# Fitting a minibinder to a GAF domain

The surface this binder covers is a mostly hydrophobic patch, built from short helices and loops and bordered by lysine and arginine side chains. It belongs to the target, a GAF domain-containing protein from Bacillaceae.

Target sequence: MAFNNQREESTEIKEKFLAECNMLRENMQIDFVGIALQQTEGLNITWPFVSGNTTNKYKYITVRYGKGIAGKVISTGAALSIDSFPDGISGKPTEYPIMLAERLFAVYAVPINFKGMPKGALLAGMRSPIVWSDTNIKQVKQMTTEIEKLLPYYFK

Starting minibinder, 77 residues: MLSEEEEEYYDFIFDLAEAVYKIAKKRGIKVEPGQFFALINYYPGIVSDSVEKLKETGDLEKVGEELYEKLMEKLNS

Predicted complex (target, then binder):
Amino acid sequence: MAFNNQREESTEIKEKFLAECNMLRENMQIDFVGIALQQTEGLNITWPFVSGNTTNKYKYITVRYGKGIAGKVISTGAALSIDSFPDGISGKPTEYPIMLAERLFAVYAVPINFKGMPKGALLAGMRSPIVWSDTNIKQVKQMTTEIEKLLPYYFK
Amino acid sequence: MLSEEEEEYYDFIFDLAEAVYKIAKKRGIKVEPGQFFALINYYPGIVSDSVEKLKETGDLEKVGEELYEKLMEKLNS
């Protein structure tokens, strides 16, 4: 009984995260949305929830705190954009595995906070050029509020 | 923007990294899913040879096993 309730609740929460990714992708009319989360133990960061992916490669991405788009967003607590991958990036393209895995050209990523600390990143991405409008930025930042309501159930 | 050739190369790198990771897991080595993607980029000459073999044969399992052995030899040297 208790074990089954926890499994049903866990599945429901994962579906809510995915629903938020899908909703943002549809509302913004973009190619890709992903939620990166730092693991509860250690400093490793993975992509548990994505929408618009063309492969399953995201499941095999792990970056460390401070590394990659998600690691840099989490470590700095600041938004990060790439307008023309691989142009203008710090380091080599292989340091940005989500960009390679999903053939992303332009991204805008913002921190997701848990108990006042950046513990995740919400990424909006395109496989073609885009200028991230003020409306786009507001949509992404507004979605972090909804995602942050779900984090207590993920990080129990 | 990456060229089509560059995109294809990175697709092969992801395939090889996944194959090597699965071999390591099957053999009981404690590894993270993305660890071999990073390791591969440390040894580009070895990996480039593996990509060429994969393009020529299409045999991901065999090329992945050979790459795994080469990477483990480098880590033990």

The binder's first two helices lie across target Y60, T94, P97, L100 and A101. Its first helix also pairs acidic side chains with target K57 and R103, while its N-terminal loop reaches target F85, P86 and F105.

All structures here, and all gains or losses in binding, are computed rather than measured. Each mutant is made from, and compared with, the best binder so far, called the reference. Residues belong to the binder unless labelled as the target's.

## 1. D11P

Q: What does D11P do in the first helix?

A: Computed binding goes down sharply. D11 forms salt bridges with target K57 and R103, whereas the mutant has no reliable placement on the target. Proline removes the charge and tends to disrupt helices, so either effect could be responsible.

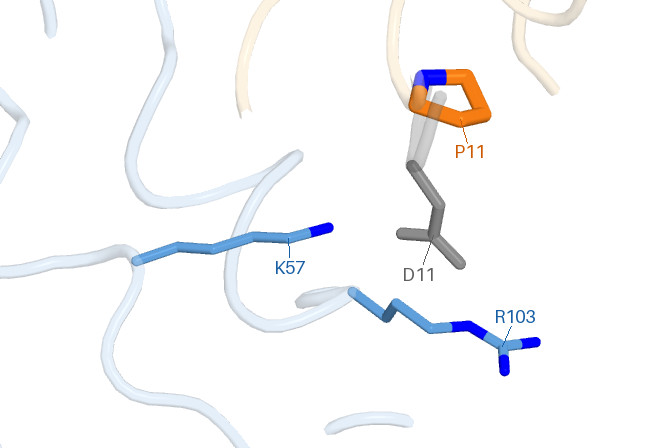
D11P beside target K57 and R103, with the old side chain in gray, the new one in orange and target residues in blue. Throughout, dashed lines are the polar contacts of just the one model drawn; a bond that most other predictions lack is treated as absent in the text.

## 2. F37Y

Q: How does F37Y fare in the second helix?

A: The modelled interface improves greatly, and this becomes the reference. F37 rests against target T94, P97 and L100. Tyrosine keeps a ring against target P97 and hydrogen-bonds to the backbone of target T94. Its added hydroxyl probably helps by anchoring the ring to a polar group beside the hydrophobic patch.

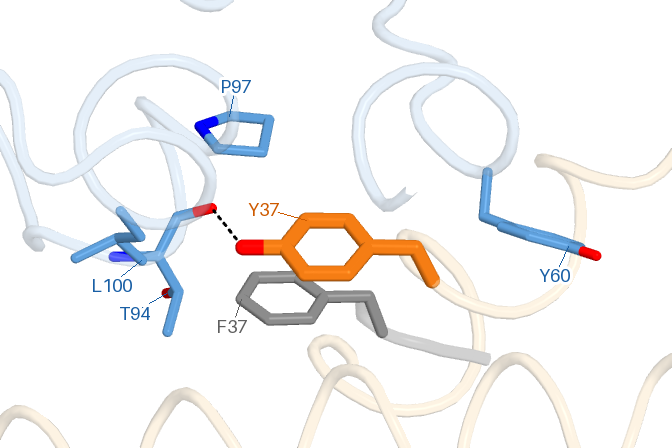
F37Y with target Y60, T94, P97 and L100.

## 3. A38Q

Q: What comes of A38Q, one position along?

A: It is predicted to be neutral, so the reference stays. Alanine only grazes target T62, while the longer glutamine settles against it. That extra contact apparently adds little.

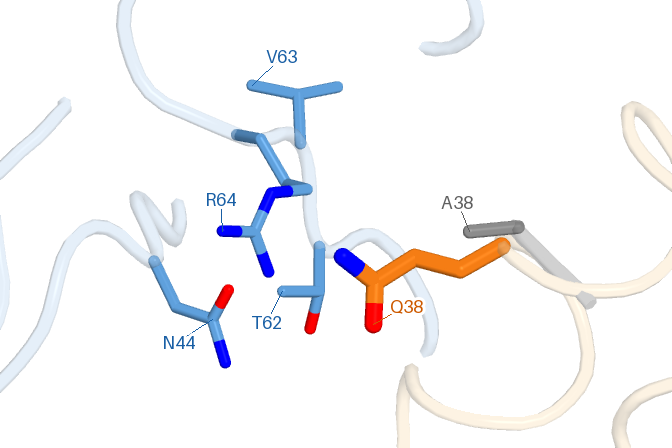
A38Q with target N44, T62, V63 and R64.

## 4. E18R

Q: What happens when E18R reverses a charge in the first helix?

A: The mutant is predicted to bind more weakly. Both side chains lie against target Y60, so the contacts do not explain the loss. A positive charge may be less welcome on this basic surface.

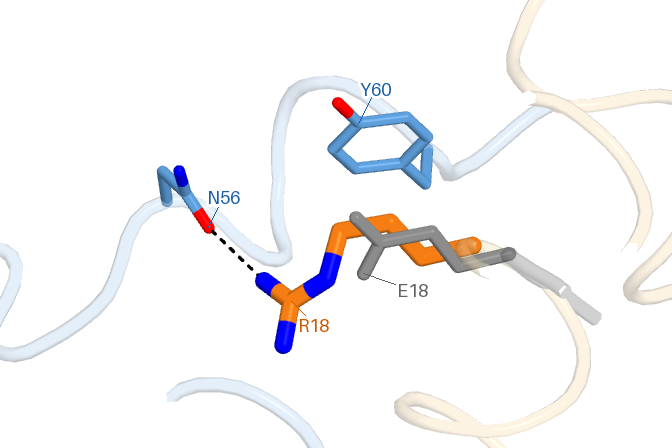
E18R near target N56 and Y60.

## 5. E7A/E18W/Y21F/G34V

Q: How does E7A/E18W/Y21F/G34V, spanning the first two helices, turn out?

A: It is predicted to be strongly deleterious, and no dependable complex emerges. In the reference, E7 pairs with target R103, E18 and Y21 lean on target Y60, and G34 skims target residues 59–62. A lost salt bridge or crowding by valine could matter, but no single mutation can be blamed.

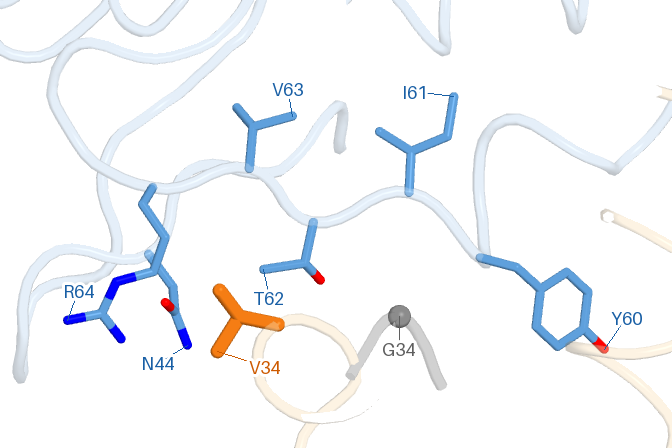
G34V, with the mutant laid onto the earlier design's pose, near target Y60, I61 and T62.

## 6. P33W

Q: What about P33W, in the loop before the second helix?

A: Computed binding goes down. Proline contacts target Y60; tryptophan reaches target Y60 and I61, and Y37 gains packing against target T94. The added contacts do not account for the decline, which may reflect the loss of proline's rigid backbone.

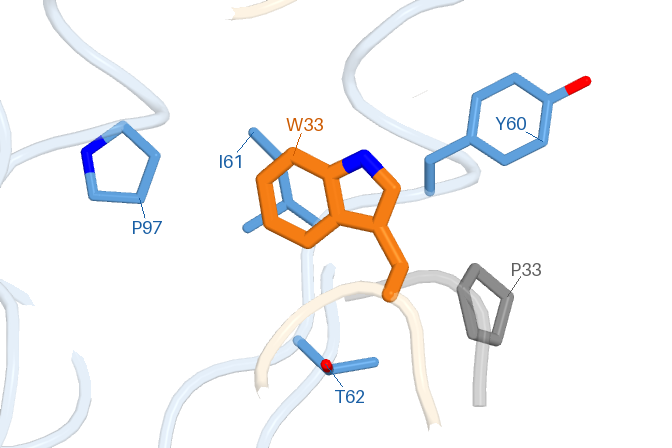
P33W, with the old binder laid onto the new pose, near target Y60, I61, T62 and P97.

## 7. F14V

Q: What follows from F14V in the first helix?

A: The modelled interface deteriorates severely. The F14 ring nestles among target K57, I61, P97, L100 and A101, and with valine the binder's position becomes uncertain. Valine is hydrophobic too, but probably too short to fill that space.

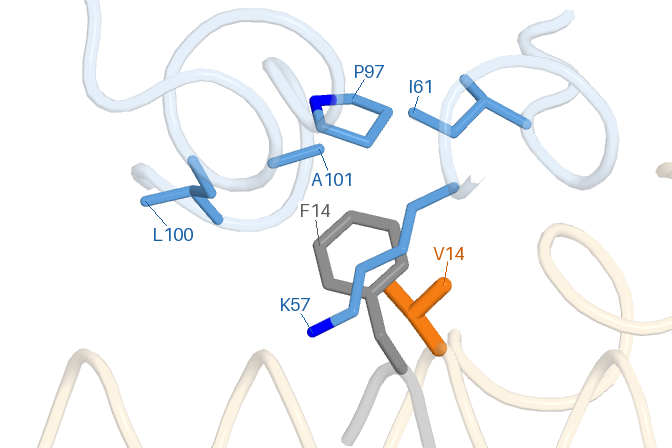
F14V among target K57, I61, P97, L100 and A101.

## 8. Y10V/F14V/Q35H/Y37N

Q: And the combination Y10V/F14V/Q35H/Y37N?

A: It is expected to hurt badly, leaving no convincing bound arrangement. Besides F14, it removes the Y10 ring from target P93, T94 and L100, and the Y37 ring from target P97. Q35 only brushes target T62. F14V alone is already very damaging in the predictions, so the other mutations' shares are unknown.

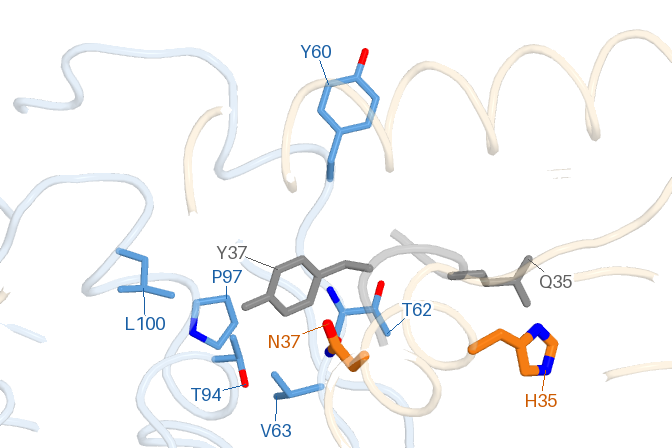
Y37N and Q35H, with the mutant laid onto the earlier design's pose, near target T62, T94 and P97.

## 9. L2A

Q: What is the effect of L2A in the N-terminal loop?

A: The mutant is predicted to bind far more weakly. L2 sits against target F85 and P86, and the alanine version cannot be placed with confidence. Leucine may fasten this end of the binder through hydrophobic contact beyond a methyl group's reach.

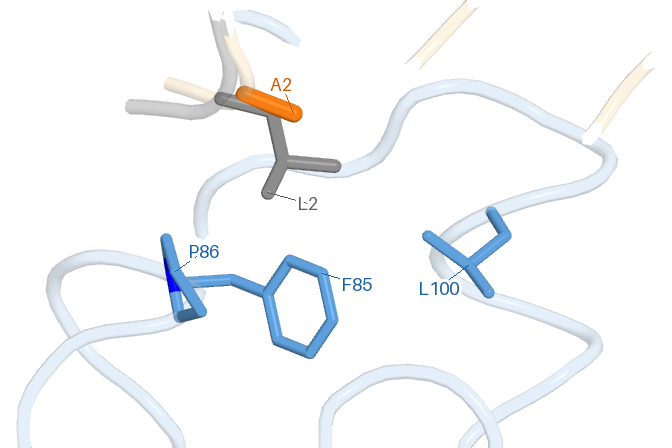
L2A with target F85, P86 and L100.

## 10. M1S/G34N

Q: How does M1S/G34N, at the N-terminus and the start of the second helix, compare?

A: The pair is predicted to be deleterious. Position 1 makes only glancing contact either way. Unlike the lightly touching glycine, N34 presses against target T46 and Y60, with backbone hydrogen bonds to target K59 and T62. These gains leave the decline unexplained, and the mutations' effects cannot be separated.

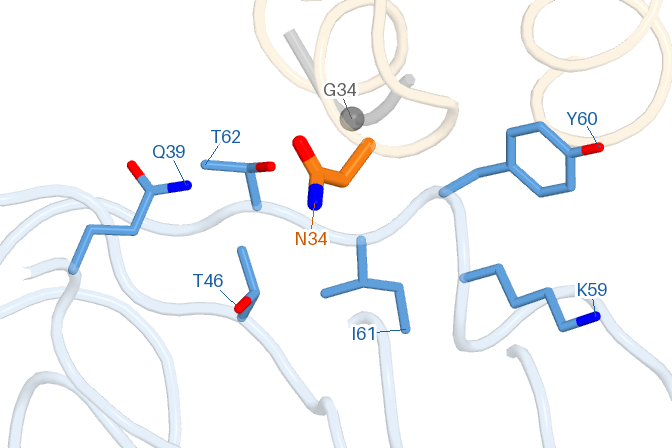
G34N with target T46, K59, Y60 and T62.

## 11. V20A

Q: What does V20A bring to the first helix?

A: Computed binding goes up, and the mutation is carried forward. Neither side chain has lasting contact with the target. Elsewhere, N41 gains hydrogen bonds to target T94, including its backbone, and contact with target E95. Alanine favors helices and takes less room, so it may let the binder settle differently.

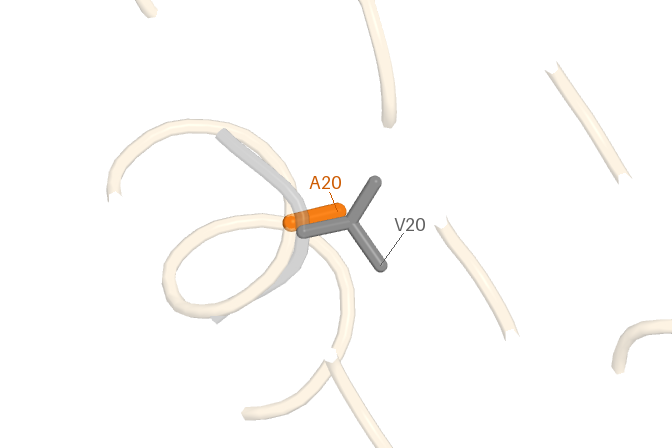
V20A, with no target residue close enough to be drawn.

## 12. I13M

Q: Where does I13M, in the same helix, lead?

A: The modelled interface deteriorates. Methionine lies against target T94, which isoleucine scarcely reaches, and L2 gains contact with target F85. However, N41 loses target E95, so the longer side chain may disturb the fit nearby.

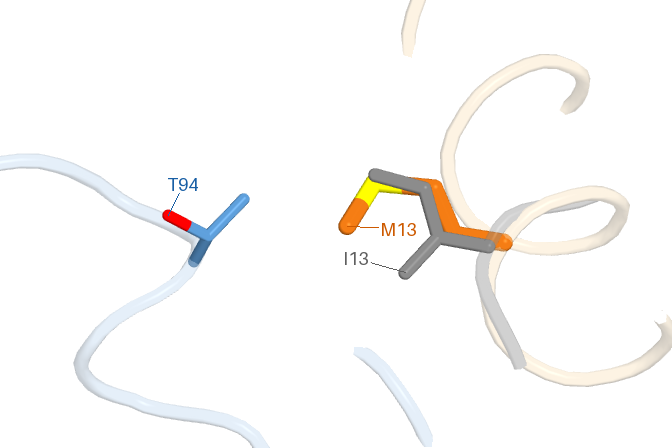
I13M beside target T94.

## 13. E7W/Y42E

Q: What happens with E7W/Y42E, one mutation in each interface helix?

A: The pair is predicted to be beneficial and enters the reference. W7 trades a salt bridge with target R103 for ring contact with target L100 and R103. E42 forms a salt bridge with target R64, which tyrosine hardly engages. Either change could explain the gain.

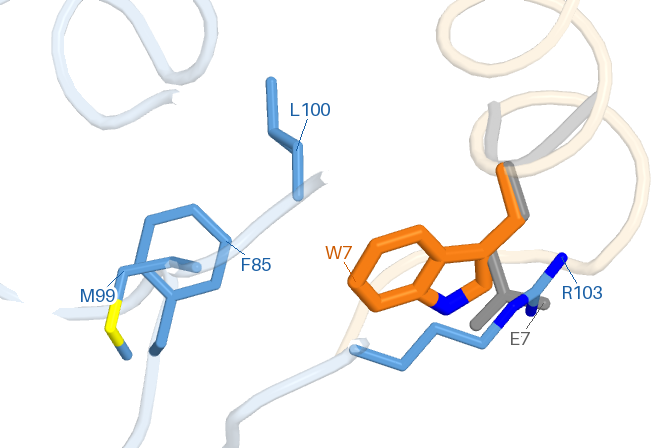
E7W with target F85, M99, L100 and R103.

## 14. P33I

Q: How does the connecting loop take P33I?

A: Computed binding goes down steeply. Isoleucine meets target Y60 more fully than proline now does, and E4 gains a salt bridge with target R103. But Y21 leaves target Y60, Y37 loses its hydrogen bond to target T94, and N41 loses target E95. The whole binder appears to shift.

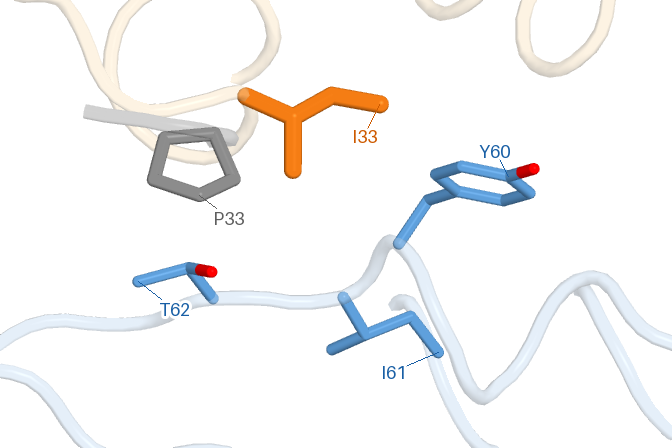
P33I, with the old binder laid onto the new pose, near target Y60, I61 and T62.

## 15. P33Y

Q: And P33Y at the same position?

A: Much weaker binding is predicted. Tyrosine rests on target Y60, while E4, W7 and E32 gain contacts with target R103, F85 and N44, respectively. In exchange, Y21, N41 and E42 lose theirs with target Y60, E95 and R64. Proline may hold a loop shape that tryptophan, isoleucine and tyrosine cannot maintain.

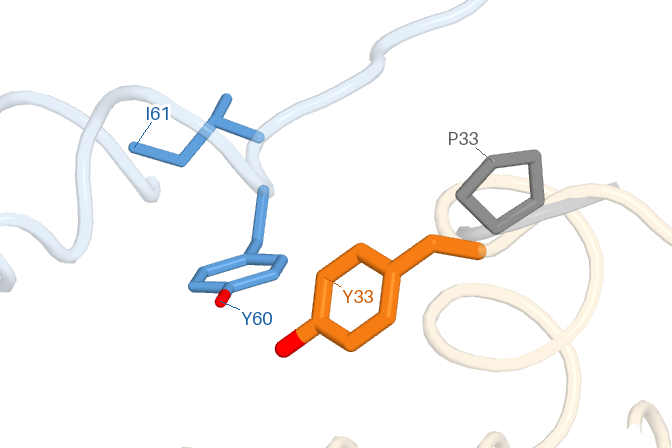
P33Y, with the old binder laid onto the new pose, near target Y60 and I61.

## 16. W7E

Q: What if W7E restores the original glutamate?

A: Computed binding is essentially unchanged, and W7 stays. Glutamate gives up target L100 but recovers the salt bridge with target R103. Because this mutant retains E42, it suggests that Y42E supplies most of the gain in mutant 13.

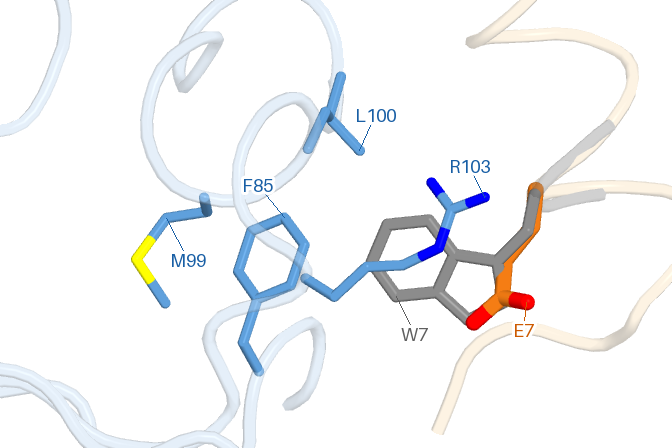
W7E with target F85, M99, L100 and R103.

## 17. A38E

Q: What does A38E, another acid in the second helix, do?

A: It is expected to hurt. Where alanine merely skims target T62, glutamate forms a salt bridge with target R64. Meanwhile E42 loses its own bridge to that arginine, and N41 loses target E95. The neighboring acids may be competing for one partner.

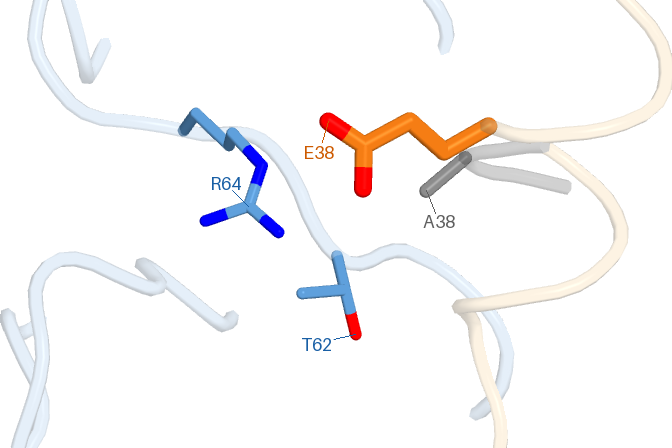
A38E with target T62 and R64.

## 18. K22H/Q35R/A38Q/L75V

Q: How does K22H/Q35R/A38Q/L75V, spread over three helices, perform?

A: It is predicted to bind more tightly and becomes the reference. Q38 reaches further than alanine, hydrogen-bonding to target N44 and lying against target R64. E32 also bonds to target N44 and Y37 gains packing against target T94, although N41 loses target E95.

R35 replaces a faint contact with target T62 with a potentially repulsive approach to target R64. Position 22 still just grazes target Y60, and position 75 makes no persistent contact. Q38 looks useful, but A38Q alone is neutral in an earlier background, so the credit belongs to the set.

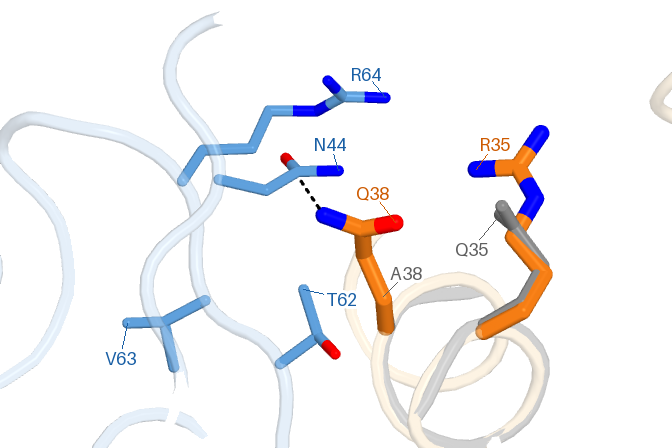
A38Q and Q35R with target N44, T62, V63 and R64.

## What this target wants

The best design overall is mutant 18, predicted to bind far more tightly than the start, with a confidently modelled interface. It carries E7W/V20A/K22H/Q35R/F37Y/A38Q/Y42E/L75V.

Final sequence: MLSEEEWEYYDFIFDLAEAAYHIAKKRGIKVEPGRFYQLINEYPGIVSDSVEKLKETGDLEKVGEELYEKLMEKVNS

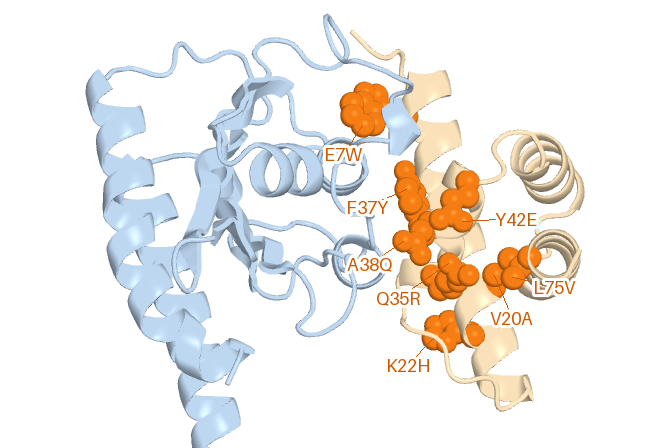
The whole final complex, with the target in pale blue, the binder in pale orange and side chains that differ from the start as orange spheres.

The predictions favor an aromatic center: phenylalanine at 14 against target I61, P97, L100 and A101, and tyrosine at 37 bonding to the backbone of target T94. Leucine at 2 appears to secure the edge at target P86. Y10 on target L100, Y21 on target Y60 and N41 on target T94 extend the interface, though none is tested alone.

Around that center, they favor acids facing basic residues, with D11 at target K57 and R103 and E42 at target R64. Glutamate is also preferred to arginine at 18. Position 7 accepts either tryptophan or glutamate, position 38 tolerates glutamine, and alanine outperforms valine at 20, away from the interface.

They disfavor proline at 11, smaller side chains at 2 or 14, methionine at 13, an acid at 38 alongside E42, and bulky replacements for P33. In these models, a new local contact is a poor guide until its effect on the rest of the interface has been checked.